Student: The target is a bacterial Activator of Hsp90 ATPase homologue 1/2-like C-terminal domain-containing protein.

Target sequence: MAEHAARHQVCVRHTIGAPAAEVFDAWLDANLLAQWMKTRAFTHATAECDAREGGAFEIVMHAPDGAIHHSGQYLTIDRPHKLVFTWRSPATGQRDSLVTVEFFGHAGSTEVVVTHRQLPGQTYESHIDGWGDVLILLAQLLPH

Starting nanobody, numbered sequentially along the chain: EVQLVESGGGLVQAGGSLRLSCVASGITPLSVFLAWYRQPPGNERDWVATILDDEAFYADSVKGRFTVSRDNAKNTLYLQMNSLEPEDTATYYCWDADYEIWGQGTLVTVSS

A model of the two together, with the target as the first chain:
Amino acid sequence: MAEHAARHQVCVRHTIGAPAAEVFDAWLDANLLAQWMKTRAFTHATAECDAREGGAFEIVMHAPDGAIHHSGQYLTIDRPHKLVFTWRSPATGQRDSLVTVEFFGHAGSTEVVVTHRQLPGQTYESHIDGWGDVLILLAQLLPH
Amino acid sequence: EVQLVESGGGLVQAGGSLRLSCVASGITPLSVFLAWYRQPPGNERDWVATILDDEAFYADSVKGRFTVSRDNAKNTLYLQMNSLEPEDTATYYCWDADYEIWGQGTLVTVSS
Repeated sequence: MAEHAARHQVCVRHTIGAPAAEVFDAWLDANLLAQWMKTRAFTHATAECDAREGGAFEIVMHAPDGAIHHSGQYLTIDRPHKLVFTWRSPATGQRDSLVTVEFFGHAGSTEVVVTHRQLPGQTYESHIDGWGDVLILLAQLLPH
Repeated sequence: EVQLVESGGGLVQAGGSLRLSCVASGITPLSVFLAWYRQPPGNERDWVATILDDEAFYADSVKGRFTVSRDNAKNTLYLQMNSLEPEDTATYYCWDADYEIWGQGTLVTVSS
């Protein structure tokens, strides 16, 4: 009999100096994903995505001592407002979790809110840091 | 042992409705992260719907016609299928994302 502990969620916010549609589209473009979807521990990323509801994606973060695979499935693609996808990695215990990304546009800038649910209880702080890292890179990638 | 058993499939005319059930055993309470998939004859398994707790997501091909729901008291996941079309003919499977298990499937045949 399996026990289910309450799963933590995390919420990370960042304002990016670009229009909501441009910020949104960077989440669905494999070439752009490879440029910003990596945390500080990694030297580069590679990505593949089938950018449709039900489509799969894979993002691999590479370091000199190995690679960490992240995979998932898009569940909602509501351009440019909301993206929902599953997320599976070693940090999620190789189980599906759920990521909701909301985009709030204001006069050429966008507040991005990432909510990540169904995380193992001991990993929520590392996911806060990781999402923070990648959103900073995304902001740098999209010049204003 | 965790098992999922689908039921409620059958033969239905186009425009008709069916309600599929997926009963979980060996777990209490029912997992919060569940999905329905379908495999049309001779084709790959396609995503139909996902439910996380009480939030539901649907493939474009079934939006507005299908509704996924859960009944925790009965340890059951449901798929209400309305306005059925011949293209909905498939074996329907439930998937538990927490335990990574599939059910055995239930066949739905939609005749014109």

Tutor: Every structure and effect here comes from comparing computed models, not from measurement.

Student: Summarise the binding consequence of aspartate in place of the binder's Ser31, with glycine in place of Thr50.

Tutor: Greatly reduced binding is predicted. Ser31 has no steady contact, while Thr50 rests against the target's Leu75, a contact glycine has no side chain to make. The mutant cannot be placed reliably, so the cause is uncertain.

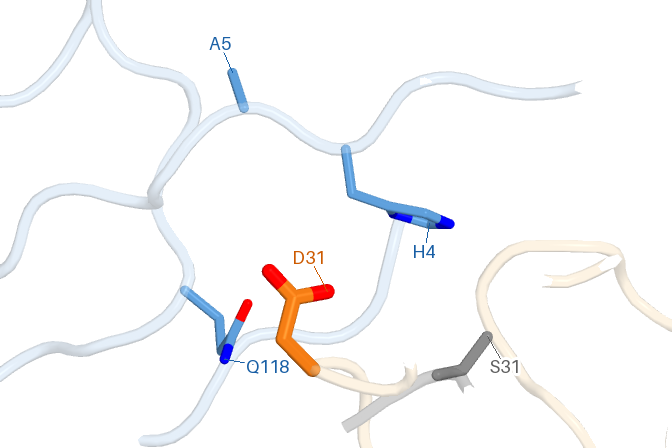
Aspartate in place of Ser31, overlaid on the parent's pose near target His4, Ala5 and Gln118, with the old side chain gray, the new orange and target residues blue. These views use one predicted model apiece and draw its polar contacts as dashes; only those that persist from model to model count as bonds in the text.

Student: Is valine in place of Thr50, with histidine in place of Glu100, likely to strengthen binding?

Tutor: No, it is expected to weaken it severely, and no convincing pose emerges. Valine keeps threonine's shape without its hydroxyl, and histidine lacks the charge that pairs Glu100 with target Arg88. Either loss could matter.

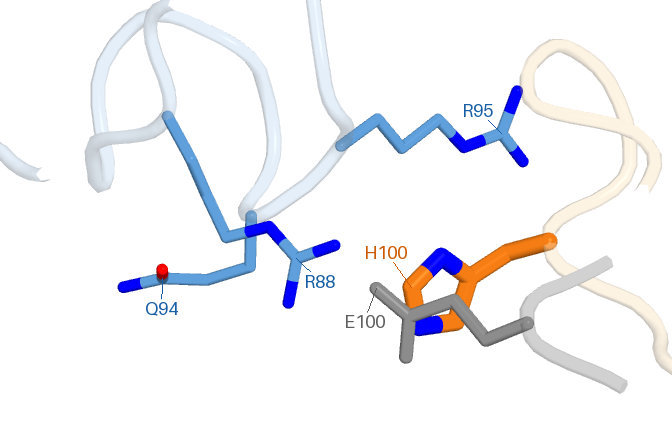
Histidine in place of Glu100, with target Arg88, Gln94 and Arg95.

Student: Evaluate the effect on affinity of phenylalanine in place of Leu52 and glutamate in place of Asp98.

Tutor: Predicted affinity increases, and this mutant becomes the parent. Phe52 keeps leucine's contacts with target Leu98 and Gln118 and also reaches Arg117. Glu98 only grazes target Arg95 and Gln118, losing aspartate's backbone hydrogen bond to Arg95. The broader ring plausibly helps, though neither change is tested alone.

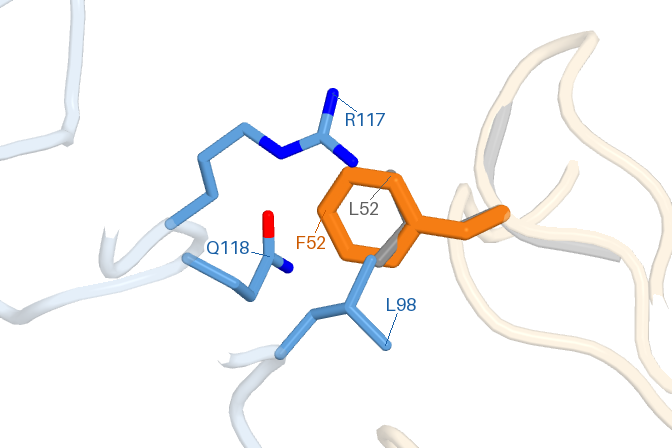
Phenylalanine in place of Leu52, with target Leu98, Arg117 and Gln118.

Student: Quick question: does phenylalanine in place of Thr50, with leucine in place of Phe52, bind better?

Tutor: No, it is modelled to bind far worse, in a different pose. Position 50 moves from target Leu75 to Leu98, and position 52 retains only Arg117. A ring at 50 may be too bulky for the original arrangement.

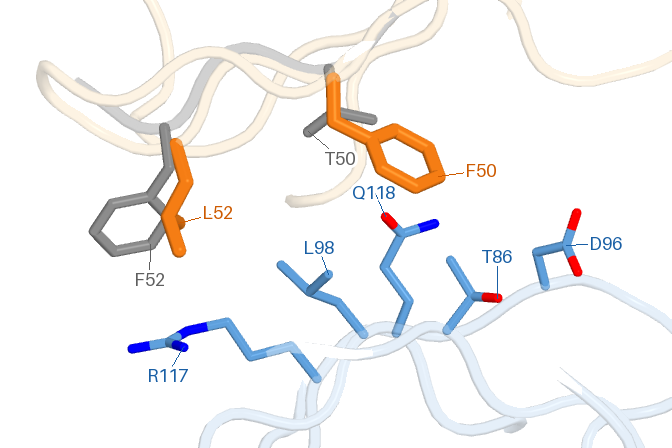
Phenylalanine in place of Thr50 and leucine in place of Phe52, the parent overlaid on the new pose, with target Thr86, Asp96, Leu98, Arg117 and Gln118.

Student: What follows from tryptophan in place of Phe57 and serine in place of Ala97?

Tutor: Enhanced binding is predicted, and both carry forward. Trp57 still covers target Leu75 and Val84, adding Leu98 and a hydrogen bond to Thr76. Where alanine merely brushes target Asp96, serine hydrogen-bonds to it and to Arg88. Both side chains bring a new donor, so either may contribute. Nearby, binder Trp47 loses target Gln73 and Leu75, while binder Phe33, Tyr37 and Thr50 engage Gln73.

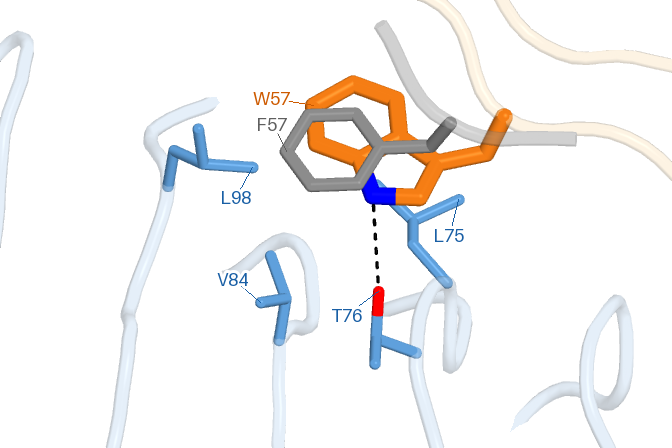
Tryptophan in place of Phe57, with target Leu75, Thr76, Val84 and Leu98.

Student: Is glutamine in place of Thr50, with lysine in place of Glu100, likely to help?

Tutor: No, predicted binding is much weaker. Gln50 still touches target Leu75 but loses the hydrogen bond to Gln73. Lys100 replaces the salt bridge to target Arg88 with two neighbouring positive charges, which probably repel.

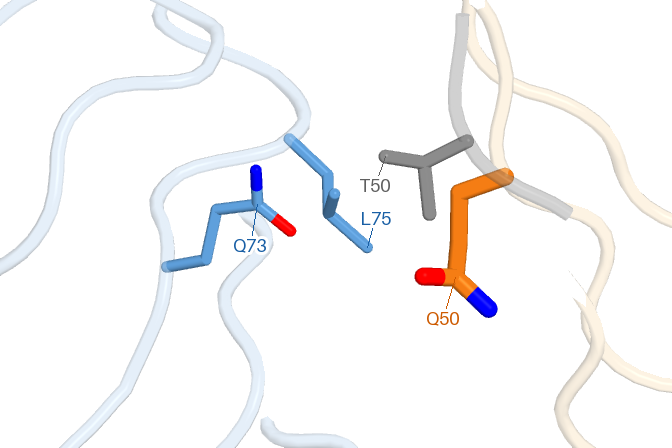
Glutamine in place of Thr50, with target Gln73 and Leu75.

Student: Evaluate histidine in place of Phe33 together with aspartate in place of Thr50.

Tutor: Computed affinity falls sharply, with no dependable pose. In the parent, Phe33 lies against target Gln73, Thr86 and Asp96, and Thr50 meets Gln73 and Leu75. A more polar ring and a charge beside leucine may both be costly to bury.

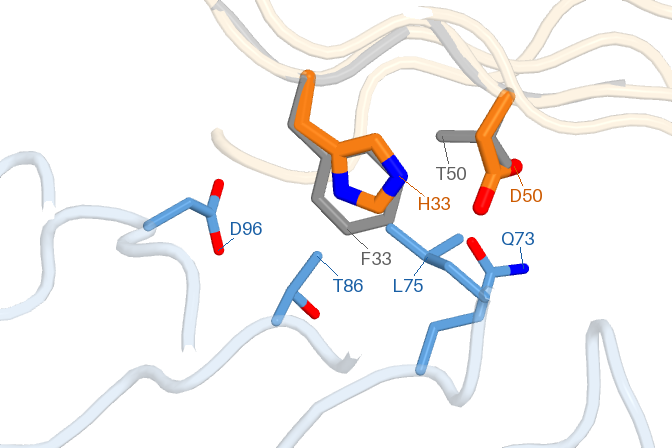
Histidine in place of Phe33 and aspartate in place of Thr50, overlaid on the parent's pose, with target Gln73, Leu75, Thr86 and Asp96.

Student: Does proline in place of Phe33 make it bind better?

Tutor: No, it is predicted to bind worse. Proline keeps target Asp96 but loses Gln73 and Thr86, suggesting that its small ring cannot span this surface.

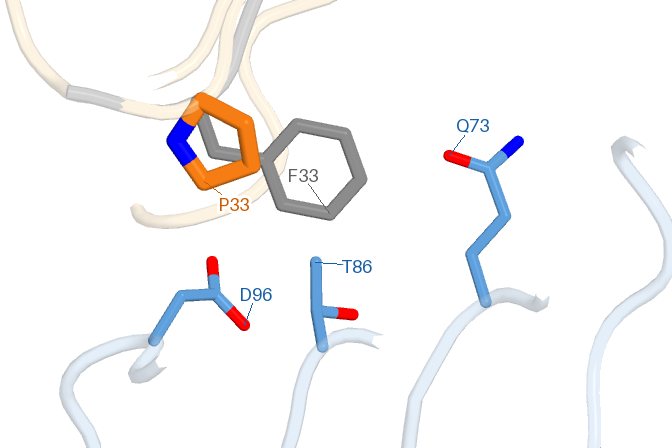
Proline in place of Phe33, with target Gln73, Thr86 and Asp96.

Student: Summarise the consequence of tyrosine in place of Glu98.

Tutor: Modelled binding is enhanced, making this the new parent. Glutamate only skims target Arg88 and Asp96, whereas tyrosine lies against Arg95. Aromatic rings suit arginine's flat surface, and removing an acid near Asp96 may also help. Binder Phe33 gains target Ser97 and Leu98, while target Gln73 trades binder Phe33, Tyr37 and Thr50 for Trp47.

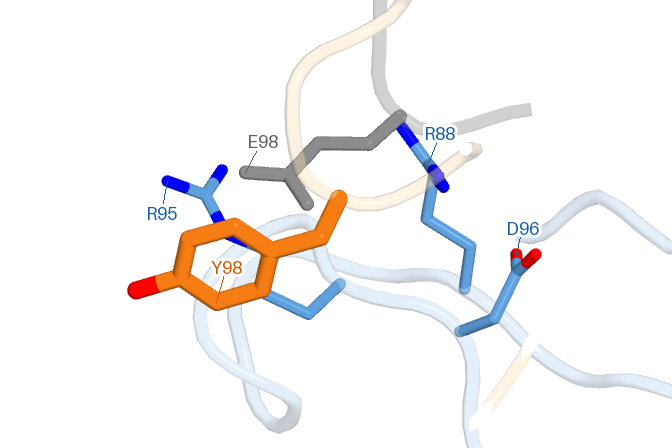
Tyrosine in place of Glu98, with target Arg88, Arg95 and Asp96.

Student: Is histidine in place of the binder's Ser31, with glycine in place of its Ser97, likely to strengthen binding?

Tutor: No, a large loss is predicted. Position 31 has no stable contact either way. Glycine keeps the backbone hydrogen bond to target Arg88 but loses the bond to Asp96 and may loosen the loop, making it the likelier cause.

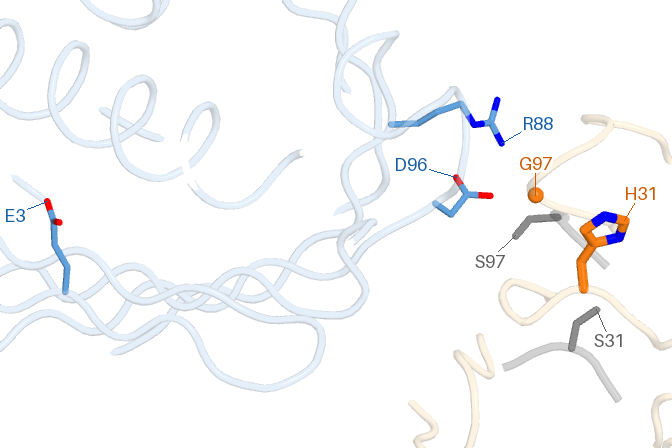
Histidine in place of Ser31 and glycine in place of Ser97, with target Glu3, Arg88 and Asp96.

Student: How does affinity respond to asparagine in place of Thr50 and phenylalanine in place of Tyr98?

Tutor: It is expected to decrease greatly. The parent's residues touch target Leu75 and Arg95 respectively, but the mutant has no trustworthy pose to compare. Thr50 is again suspect, though tyrosine's lost hydroxyl could also matter.

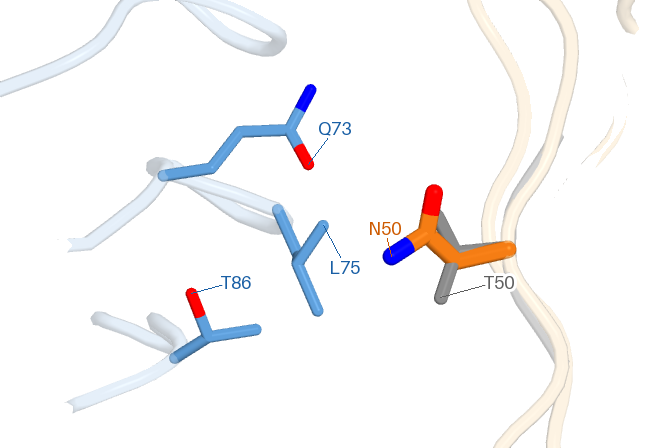
Asparagine in place of Thr50, with target Gln73, Leu75 and Thr86.

Student: Does threonine in place of Leu30, with isoleucine in place of Trp57, improve binding?

Tutor: No, predicted binding is far worse, and the pose is unresolved. Leu30 has no lasting contact, whereas Trp57 covers target Leu75, Val84 and Leu98 and bonds to Thr76. Isoleucine is smaller and has no side-chain donor, which may explain the drop.

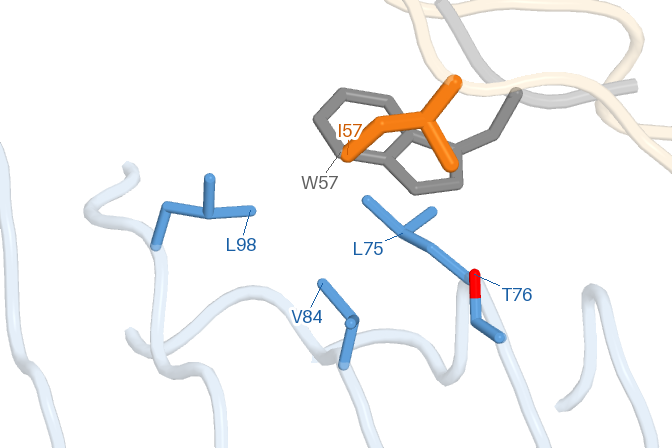
Isoleucine in place of Trp57, with target Leu75, Thr76, Val84 and Leu98.

Student: Sum up alanine in place of Pro29.

Tutor: Predicted binding is essentially unaltered, so the parent stays. Neither residue touches the target consistently.

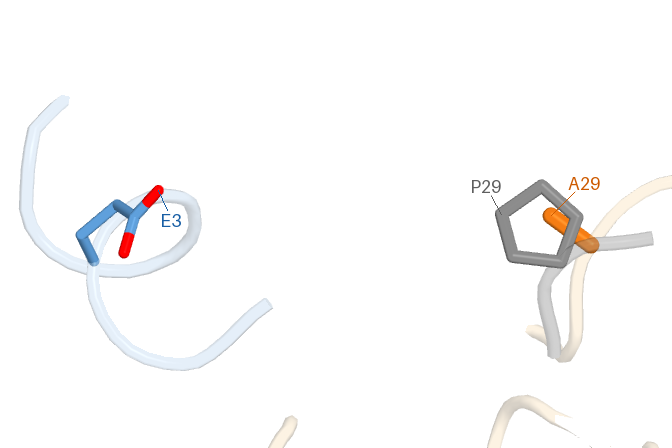
Alanine in place of Pro29, with target Glu3.

Student: Is isoleucine in place of Phe52 likely to tighten binding?

Tutor: No, it is expected to weaken it. Isoleucine holds target Leu98 but loses Arg117 and Gln118, supporting the idea that the ring's reach matters.

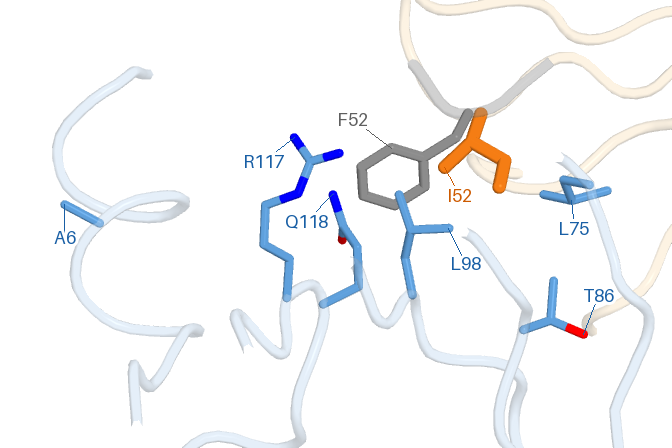
Isoleucine in place of Phe52, with target residues including Leu98, Arg117 and Gln118.

Student: Evaluate tyrosine in place of Phe33.

Tutor: Modelled affinity drops steeply. Tyrosine gains a hydrogen bond to target Gln73 and keeps Thr86 and Asp96, but loses the target's Ser97, Leu98 and Gln118. Binder Trp47, Phe52 and Tyr98 each lose a contact too. Accommodating one hydroxyl seems to disturb packing across the interface.

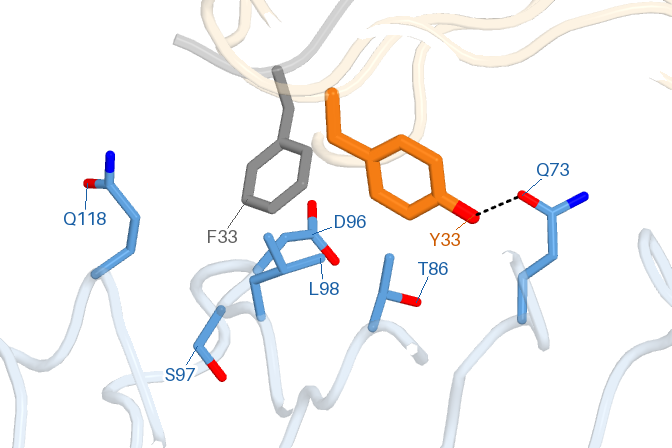
Tyrosine in place of Phe33, with target Gln73, Thr86, Asp96, Ser97, Leu98 and Gln118.

Student: Quick question: does tyrosine in place of Glu55 bind better?

Tutor: No, far worse in the prediction. The salt bridge to target Arg117 disappears and tyrosine finds no steady partner, so that charge pair appears important.

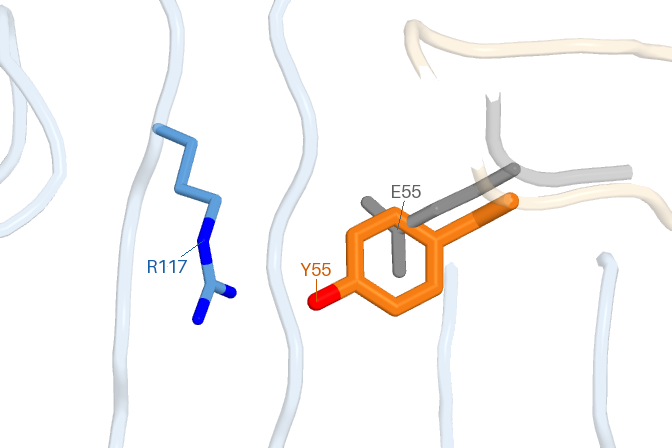
Tyrosine in place of Glu55, with target Arg117.

Student: Summarise asparagine in place of Val32 with methionine in place of Trp57.

Tutor: Much reduced binding is predicted. Position 32 swaps packing against target Gln118 for a hydrogen bond. Methionine keeps target Leu75 and Val84 but loses Leu98 and Thr76, and binder Ser97 loses both its hydrogen bonds. The missing tryptophan ring is a plausible cause, though Asn32 may share the blame.

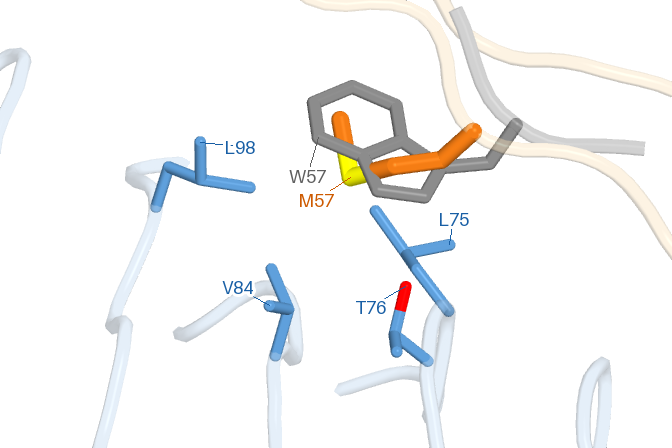
Methionine in place of Trp57, with target Leu75, Thr76, Val84 and Leu98.

Student: Which design comes out best overall?

Tutor: The one carrying Phe52, Trp57, Ser97 and Tyr98. It is predicted to bind far better than the start, with a confidently modelled interface.

Its sequence: EVQLVESGGGLVQAGGSLRLSCVASGITPLSVFLAWYRQPPGNERDWVATIFDDEAWYADSVKGRFTVSRDNAKNTLYLQMNSLEPEDTATYYCWDSYYEIWGQGTLVTVSS

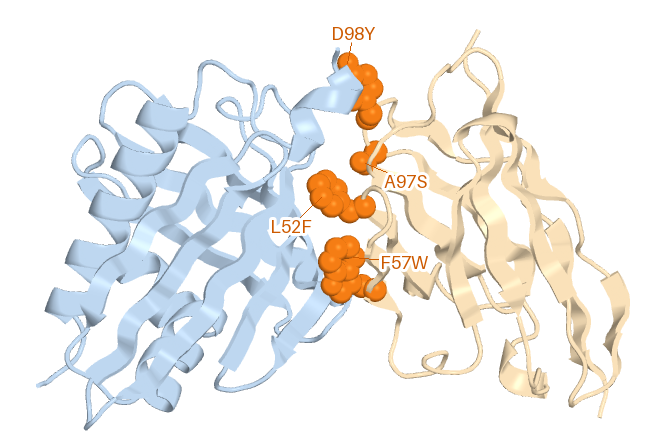
The final complex, with the target pale blue, the binder pale orange and side chains that differ from the start as orange spheres.

Student: What does this target want from a binder?

Tutor: The predictions favor aromatic rings over its strands and adjoining loops: Trp57 on target Leu75, Val84 and Leu98, Phe52 reaching target Arg117 and Gln118, and Phe33 across target Thr86 and Asp96 to Leu98. Binder Trp47 and a salt bridge from Lys63 to target Glu53 also take part, though neither is varied.

They also favor a partner for each of three target arginines: acidic Glu55 for Arg117, acidic Glu100 for Arg88 and aromatic Tyr98 for Arg95. The binder's Ser97 supplies a small donor for target Asp96.

They argue against smaller side chains at binder positions 33, 52 and 57, a hydroxyl on ring 33, glycine at 97 and losing either acid. Thr50 is best kept too: every mutant replacing it fares far worse, although each carries a second change.